Researcher: The target is a KipI family sensor histidine kinase inhibitor from Dokdonia.

Target sequence: MYYHNVHIFKLGENSWSIQWKSVPSRSLLLFLLAVKKNLAKEFDAEIIHTYTEILLKYVTIDSLSGNTIEDRFREIIKATIPQEDQKTRVHRIPVCYESLFGDDLDAYLEKTSLTLNQLIELHTKPLYTVYFMGFLPGFPYLEGLDKRLHIERKSIPSQNVKKGSVAIGGKQTGIYPQDSPGGWYTIGHSPSILFDVSKKQPSPFKAGDAIQFYAIDAKEYQRIKNQALTETVFPILEEEDER

Starting minibinder: DDFDYFFADFLFEEFGKISFRSIYRVLQMLKEGKSVDEFSEEEKKALMVLVPGKKSGHELIQRIVDILLN

Modeller: All structures and outcomes here are computed predictions, untested by experiment.

Researcher: The first mutant combines F3L, Y5M and I67H. Binder Phe3 has no stable contact, Tyr5 rests on target Pro157, and Ile67 lies against target Glu46, Ile48, Leu55 and Lys57. Is it a better binder, worse or equivalent?

Modeller: Predicted to be worse, with no reliable placement on the target. Polar histidine may suit the Ile48 and Leu55 patch poorly, but the three effects cannot be separated.

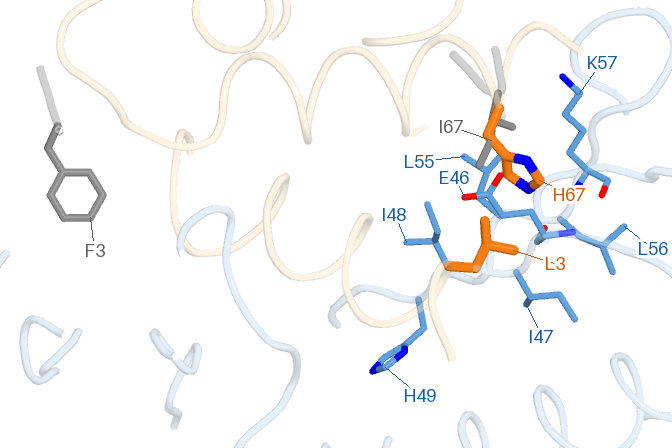
I67H and F3L overlaid on the baseline pose near target Ile48 and Leu55, with old side chains gray, new ones orange and target residues blue. The close-ups each come from a single predicted structure, whose polar contacts are dashed; the text goes by what most predictions agree on, which may be fewer bonds.

Researcher: Binder Glu59, in helix 5, grazes target Phe135. Does E59Q retain, exceed or fall short of baseline binding?

Modeller: It is predicted to retain it, and the baseline stays. Gln59 finds no lasting partner, while binder Phe15 gains contact with target Thr50. The charge seems dispensable here.

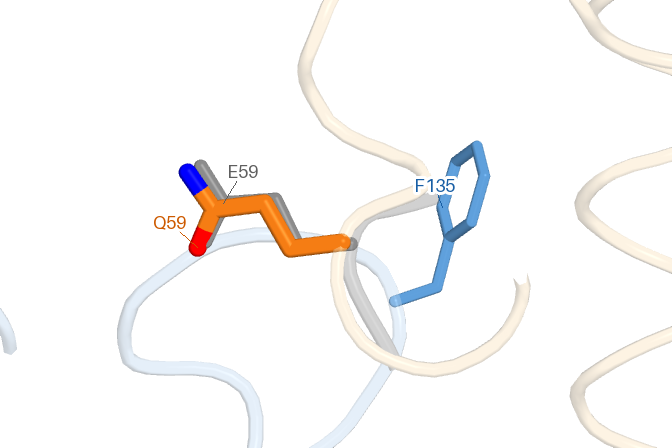
E59Q beside target Phe135.

Researcher: Gly57, in a binder loop, brushes target Phe135 and Leu136. Is G57I tolerated without loss of affinity?

Modeller: No, predicted affinity drops, and the bound arrangement becomes uncertain. The loop may need glycine's backbone freedom, or lack room for a branched side chain.

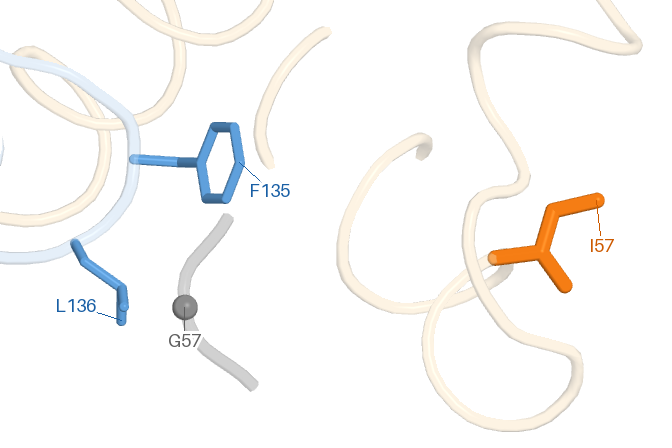
G57I overlaid on the baseline pose near target Phe135 and Leu136.

Researcher: Binder Asp9, in helix 2, forms a salt bridge with target Arg153. Is D9H better, worse or equivalent?

Modeller: Worse in the prediction, which settles on no clear binding mode. Histidine lacks the negative charge that complements arginine, a plausible cause.

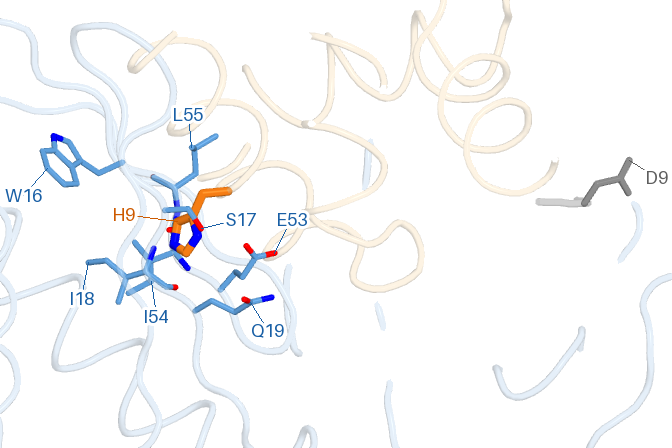
D9H overlaid on the baseline pose, with target Ser17, Gln19 and Glu53.

Researcher: Binder Ala8, also in helix 2, makes no consistent contact. Does A8M match, exceed or fall short of the baseline?

Modeller: Its predicted binding exceeds it, so A8M is carried forward. Met8 reaches target Phe135, Leu136 and Pro181. Its long, flexible side chain probably covers nonpolar surface that alanine cannot reach.

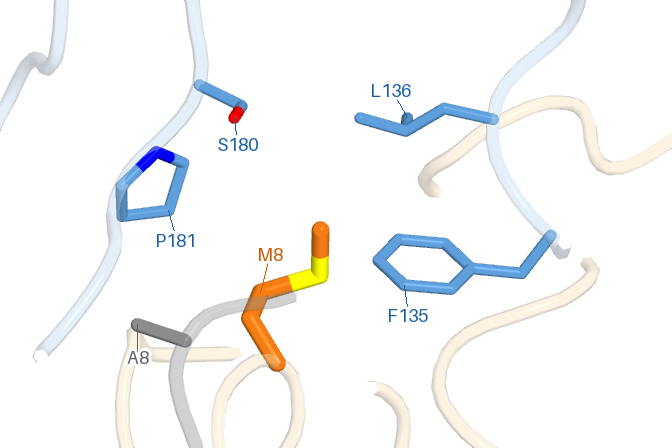
A8M near target Phe135, Leu136 and Pro181, with the old binder overlaid on the new pose.

Researcher: Binder Phe7 sits in a loop with no regular target partner. Is F7T tolerated?

Modeller: Yes, with predicted affinity about unchanged, though it is not kept. Thr7 has no regular partner either, which probably explains why losing the ring matters little.

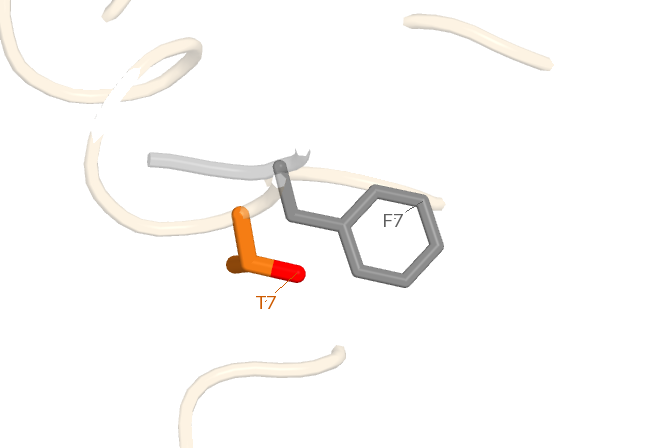
F7T, with no target residue close enough to draw.

Researcher: Next come D9F, G16S and R21V together. Binder Asp9 now touches target Arg153 and hydrogen bonds to the Gly183 backbone. Binder Gly16 skims target Thr50, Tyr51 and Phe132, and binder Arg21 lies on target Phe9 and Leu11. Better, worse or equivalent?

Modeller: Predicted to be far worse, with no dependable pose. Losing Asp9's polar contact could contribute, consistent with D9H, but no single mutation can be blamed.

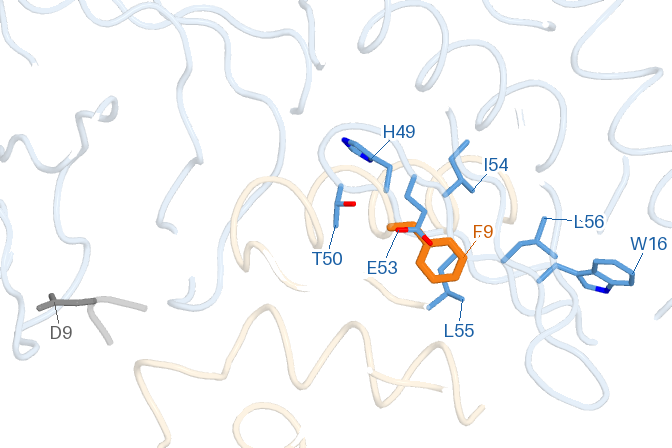
D9F overlaid on the baseline pose, with target Thr50, Glu53 and Leu55.

Researcher: R21H alone changes that helix 3 arginine lying on target Phe9 and Leu11. How does its binding compare with the baseline?

Modeller: It is expected to fall short. His21 keeps target Leu11 but loses Phe9, suggesting that arginine's long stem supplies useful packing. Binder Tyr24 also loses its hydrogen bond to the target Leu11 backbone, while the binder's Ile67 backbone gains one to target Ser15.

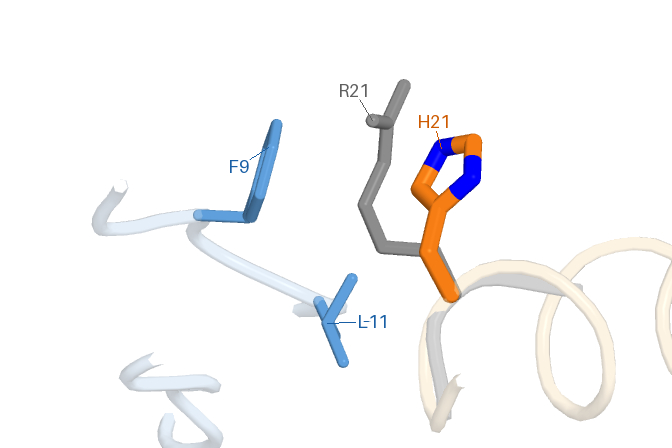
R21H beside target Phe9 and Leu11.

Researcher: Binder Phe12 nestles among target Phe135, Phe139, Tyr176 and Trp184. Binder Arg63 forms a salt bridge with target Glu46 and leans on Ile48, while binder Asn70 brushes target Glu13 and Lys57. Are F12N, R63I and N70E tolerated together?

Modeller: No, computed affinity is lost. Asn12 keeps only target Phe139 and Trp184, Ile63 has no stable contact, and Glu70 just grazes target Lys57. Binder Leu60 and Ile67 also leave target Ile48, although binder Ile64 meets it. An underfilled aromatic pocket and the missing salt bridge are both plausible causes.

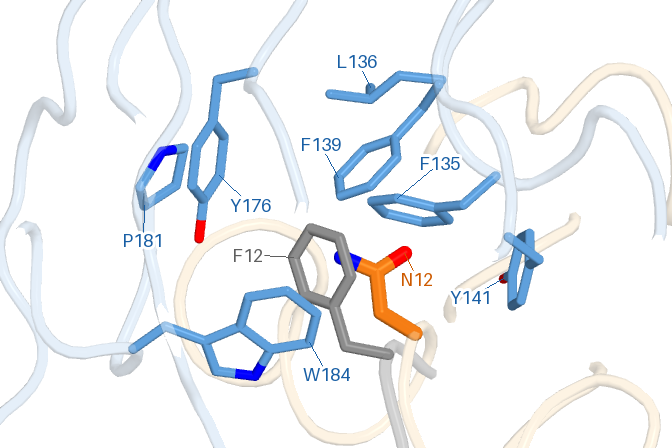
F12N among target Phe135, Phe139, Tyr176 and Trp184.

Researcher: His58, in a binder loop, rests against target Phe135. Is H58I better, worse or equivalent?

Modeller: A worse binder, as modelled. Ile58 hardly reaches Phe135, so a flat ring may fit that aromatic side chain better than a branched one does.

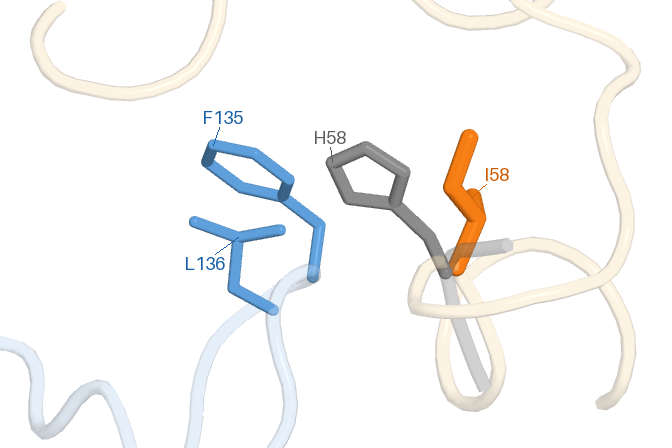
H58I beside target Phe135 and Leu136.

Researcher: H58V puts the smaller valine at that same contact with target Phe135. Does it retain baseline binding?

Modeller: It falls short in the prediction. Val58 also makes only glancing contact with Phe135, suggesting that hydrophobicity alone cannot replace histidine's shape or polarity.

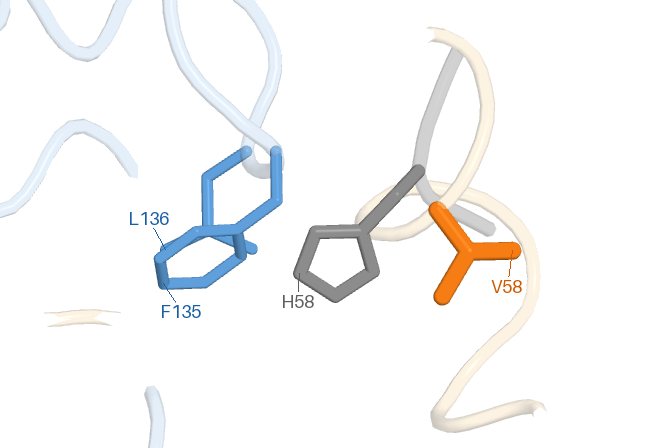
H58V beside target Phe135 and Leu136.

Researcher: Is R63N tolerated, given that binder Arg63 pairs with target Glu46 and lies along Ile48?

Modeller: No, modelled affinity falls. Asn63 loses the salt bridge and scarcely meets Ile48, and the hydrogen bonds of binder Tyr24 and Ile67 change as with R21H. Arginine probably supplies both charge and reach, which neither asparagine nor the earlier isoleucine offers.

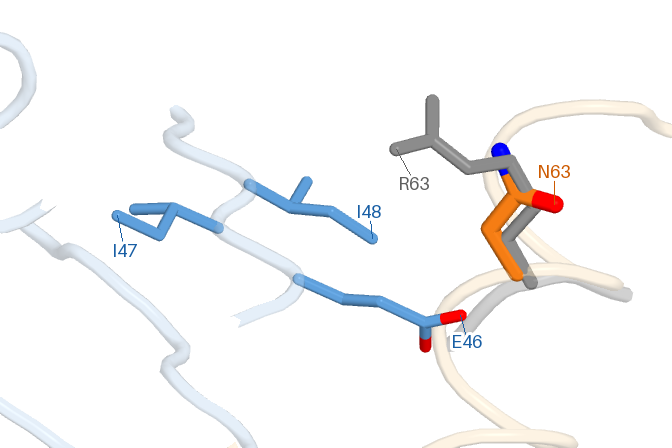
R63N near target Glu46 and Ile48.

Researcher: Binder Leu60, in helix 5, also touches target Ile48. Is L60V better, worse or equivalent?

Modeller: Predicted to be worse, and the binder cannot be placed with confidence. Valine is shorter and less favorable in helices, and either property might unsettle the packing.

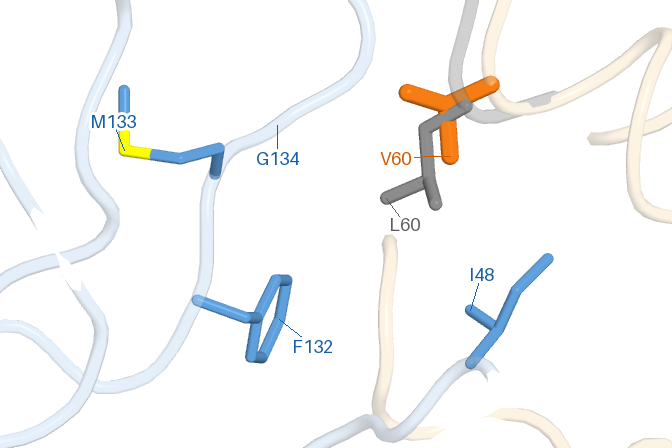
L60V near target Ile48 and Phe132.

Researcher: Take G16Q, L60F and I67K. Binder Gly16 skims target Thr50, Tyr51 and Phe132, Leu60 meets target Ile48, and Ile67 spans target Glu46, Ile48, Leu55 and Lys57. Does this mutant retain, exceed or fall short of baseline binding?

Modeller: It is predicted to fall far short, with no trustworthy pose. Added bulk at 16 or 60 could crowd the interface, and lysine brings charge to a partly nonpolar patch, but these remain guesses.

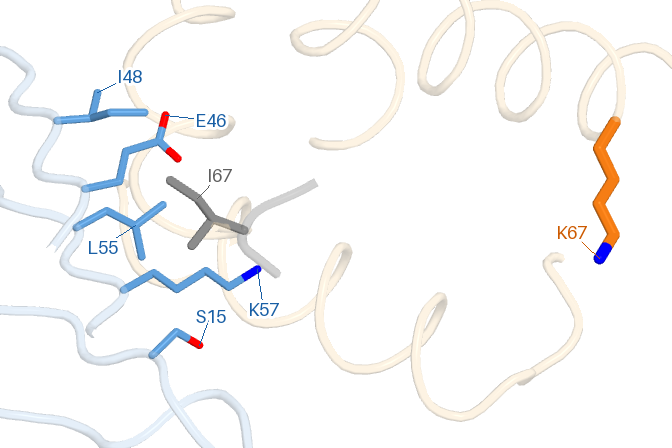
I67K overlaid on the baseline pose near target Glu46, Ile48, Leu55 and Lys57.

Researcher: Is G16T tolerated alone, where glycine lightly touches target Thr50, Tyr51 and Phe132?

Modeller: No, expected affinity declines. Thr16 settles against target Tyr51, and binder Tyr5 trades target Pro157 for Ser180. The contacts do not explain the loss, though threonine's branching may sit poorly in helix 2.

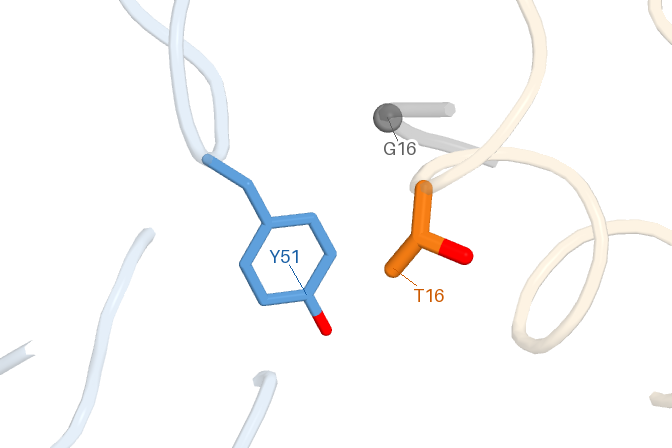
G16T beside target Tyr51, with the old binder overlaid on the new pose.

Researcher: Now take G16P, P52V and E59Q. Binder Gly16 has those same light contacts, while Pro52, in helix 4, and Glu59 have no stable ones. Better, worse or equivalent?

Modeller: Predicted to be far better, and all three join the baseline. Pro16 fits against target Tyr51 and Tyr141, while Val52 has no lasting contact. Gln59 lies on target Phe135, hydrogen bonds to the Leu136 backbone, and pairs its own backbone with that of Gly134. Binder His58 also bonds to the target Gly134 backbone, and binder Met8 reaches target Pro177.

Proline may stiffen the backbone while offering a compact ring to the tyrosines, unlike serine, glutamine or threonine. Still, E59Q alone is neutral on the starting design and the other two are never isolated, so the credit belongs to the combination.

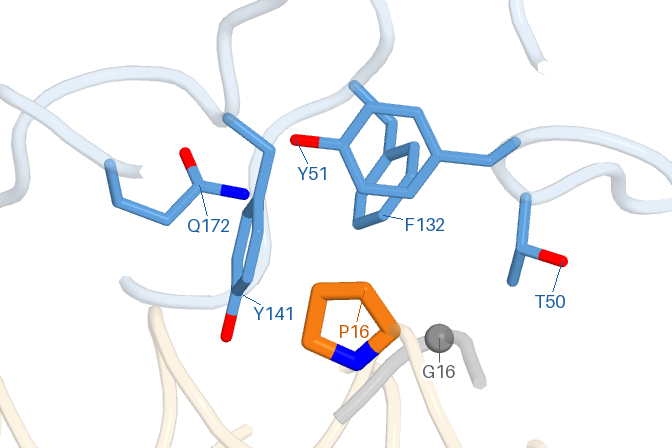
G16P near target Tyr51, Phe132 and Tyr141.

Researcher: Binder Leu60 now touches target Phe132 and shares a backbone hydrogen bond with target Gly134. Does L60I retain, exceed or fall short of baseline binding?

Modeller: Its computed binding falls short. Ile60 keeps Phe132, but binder residues 58 to 60 lose their hydrogen bonds to the target backbone at Gly134 and Leu136. Branching next to the backbone, shared with valine, probably displaces this segment.

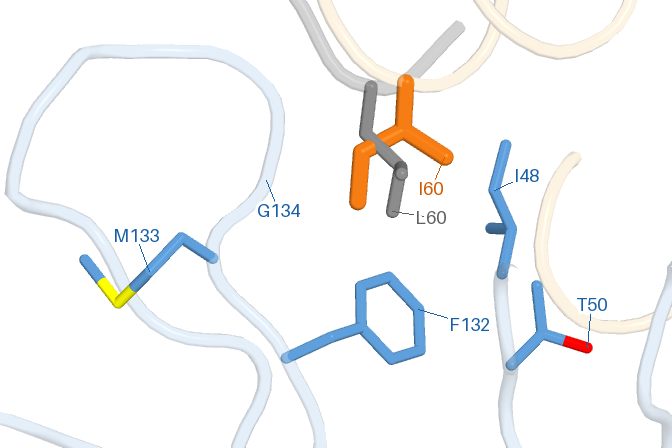
L60I near target Ile48, Phe132 and Gly134.

Researcher: Which design comes out best overall?

Modeller: The one carrying A8M, G16P, P52V and E59Q. It is predicted to bind far better than the start, with a confidently modelled interface.

Final sequence: DDFDYFFMDFLFEEFPKISFRSIYRVLQMLKEGKSVDEFSEEEKKALMVLVVGKKSGHQLIQRIVDILLN

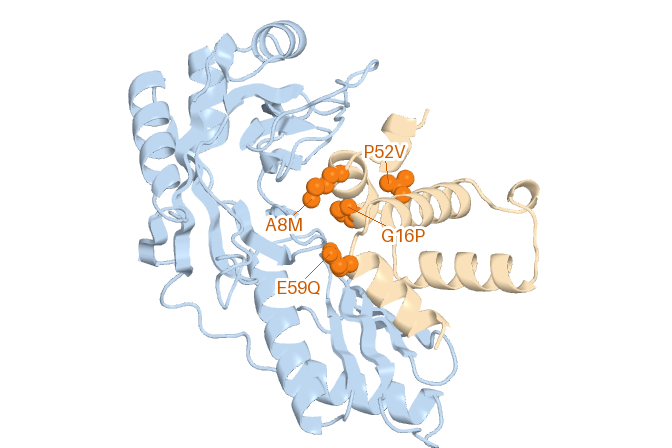
The final complex, with the target pale blue, the binder pale orange and the side chains from A8M, G16P, P52V and E59Q as orange spheres.

Researcher: What does this target want from a binder?

Modeller: The predictions favor nonpolar cover for its aromatic surface: a long Met8 on target Phe135, and Phe12 among target Phe135, Phe139 and Trp184. Pro16 against target Tyr51 and Tyr141 is favored together with Val52 and Gln59, a combination in which binder His58, Gln59 and Leu60 all hydrogen bond to the target Gly134 backbone.

They also favor Asp9, which ends up hydrogen bonded to target Tyr176 and Gly183, and long arginines at 21, reaching target Phe9, and 63, pairing with target Glu46. Binder Phe20, Ile64, Ile67 and Leu68 form a hydrophobic cluster around target Leu55, though none of these, nor Phe12, is tested alone.

The predictions disfavor isoleucine at 57, isoleucine or valine at 58 and 60, threonine at 16, removing the acid at 9, and shortening either arginine. Position 7, which makes no lasting contact, appears freer to vary.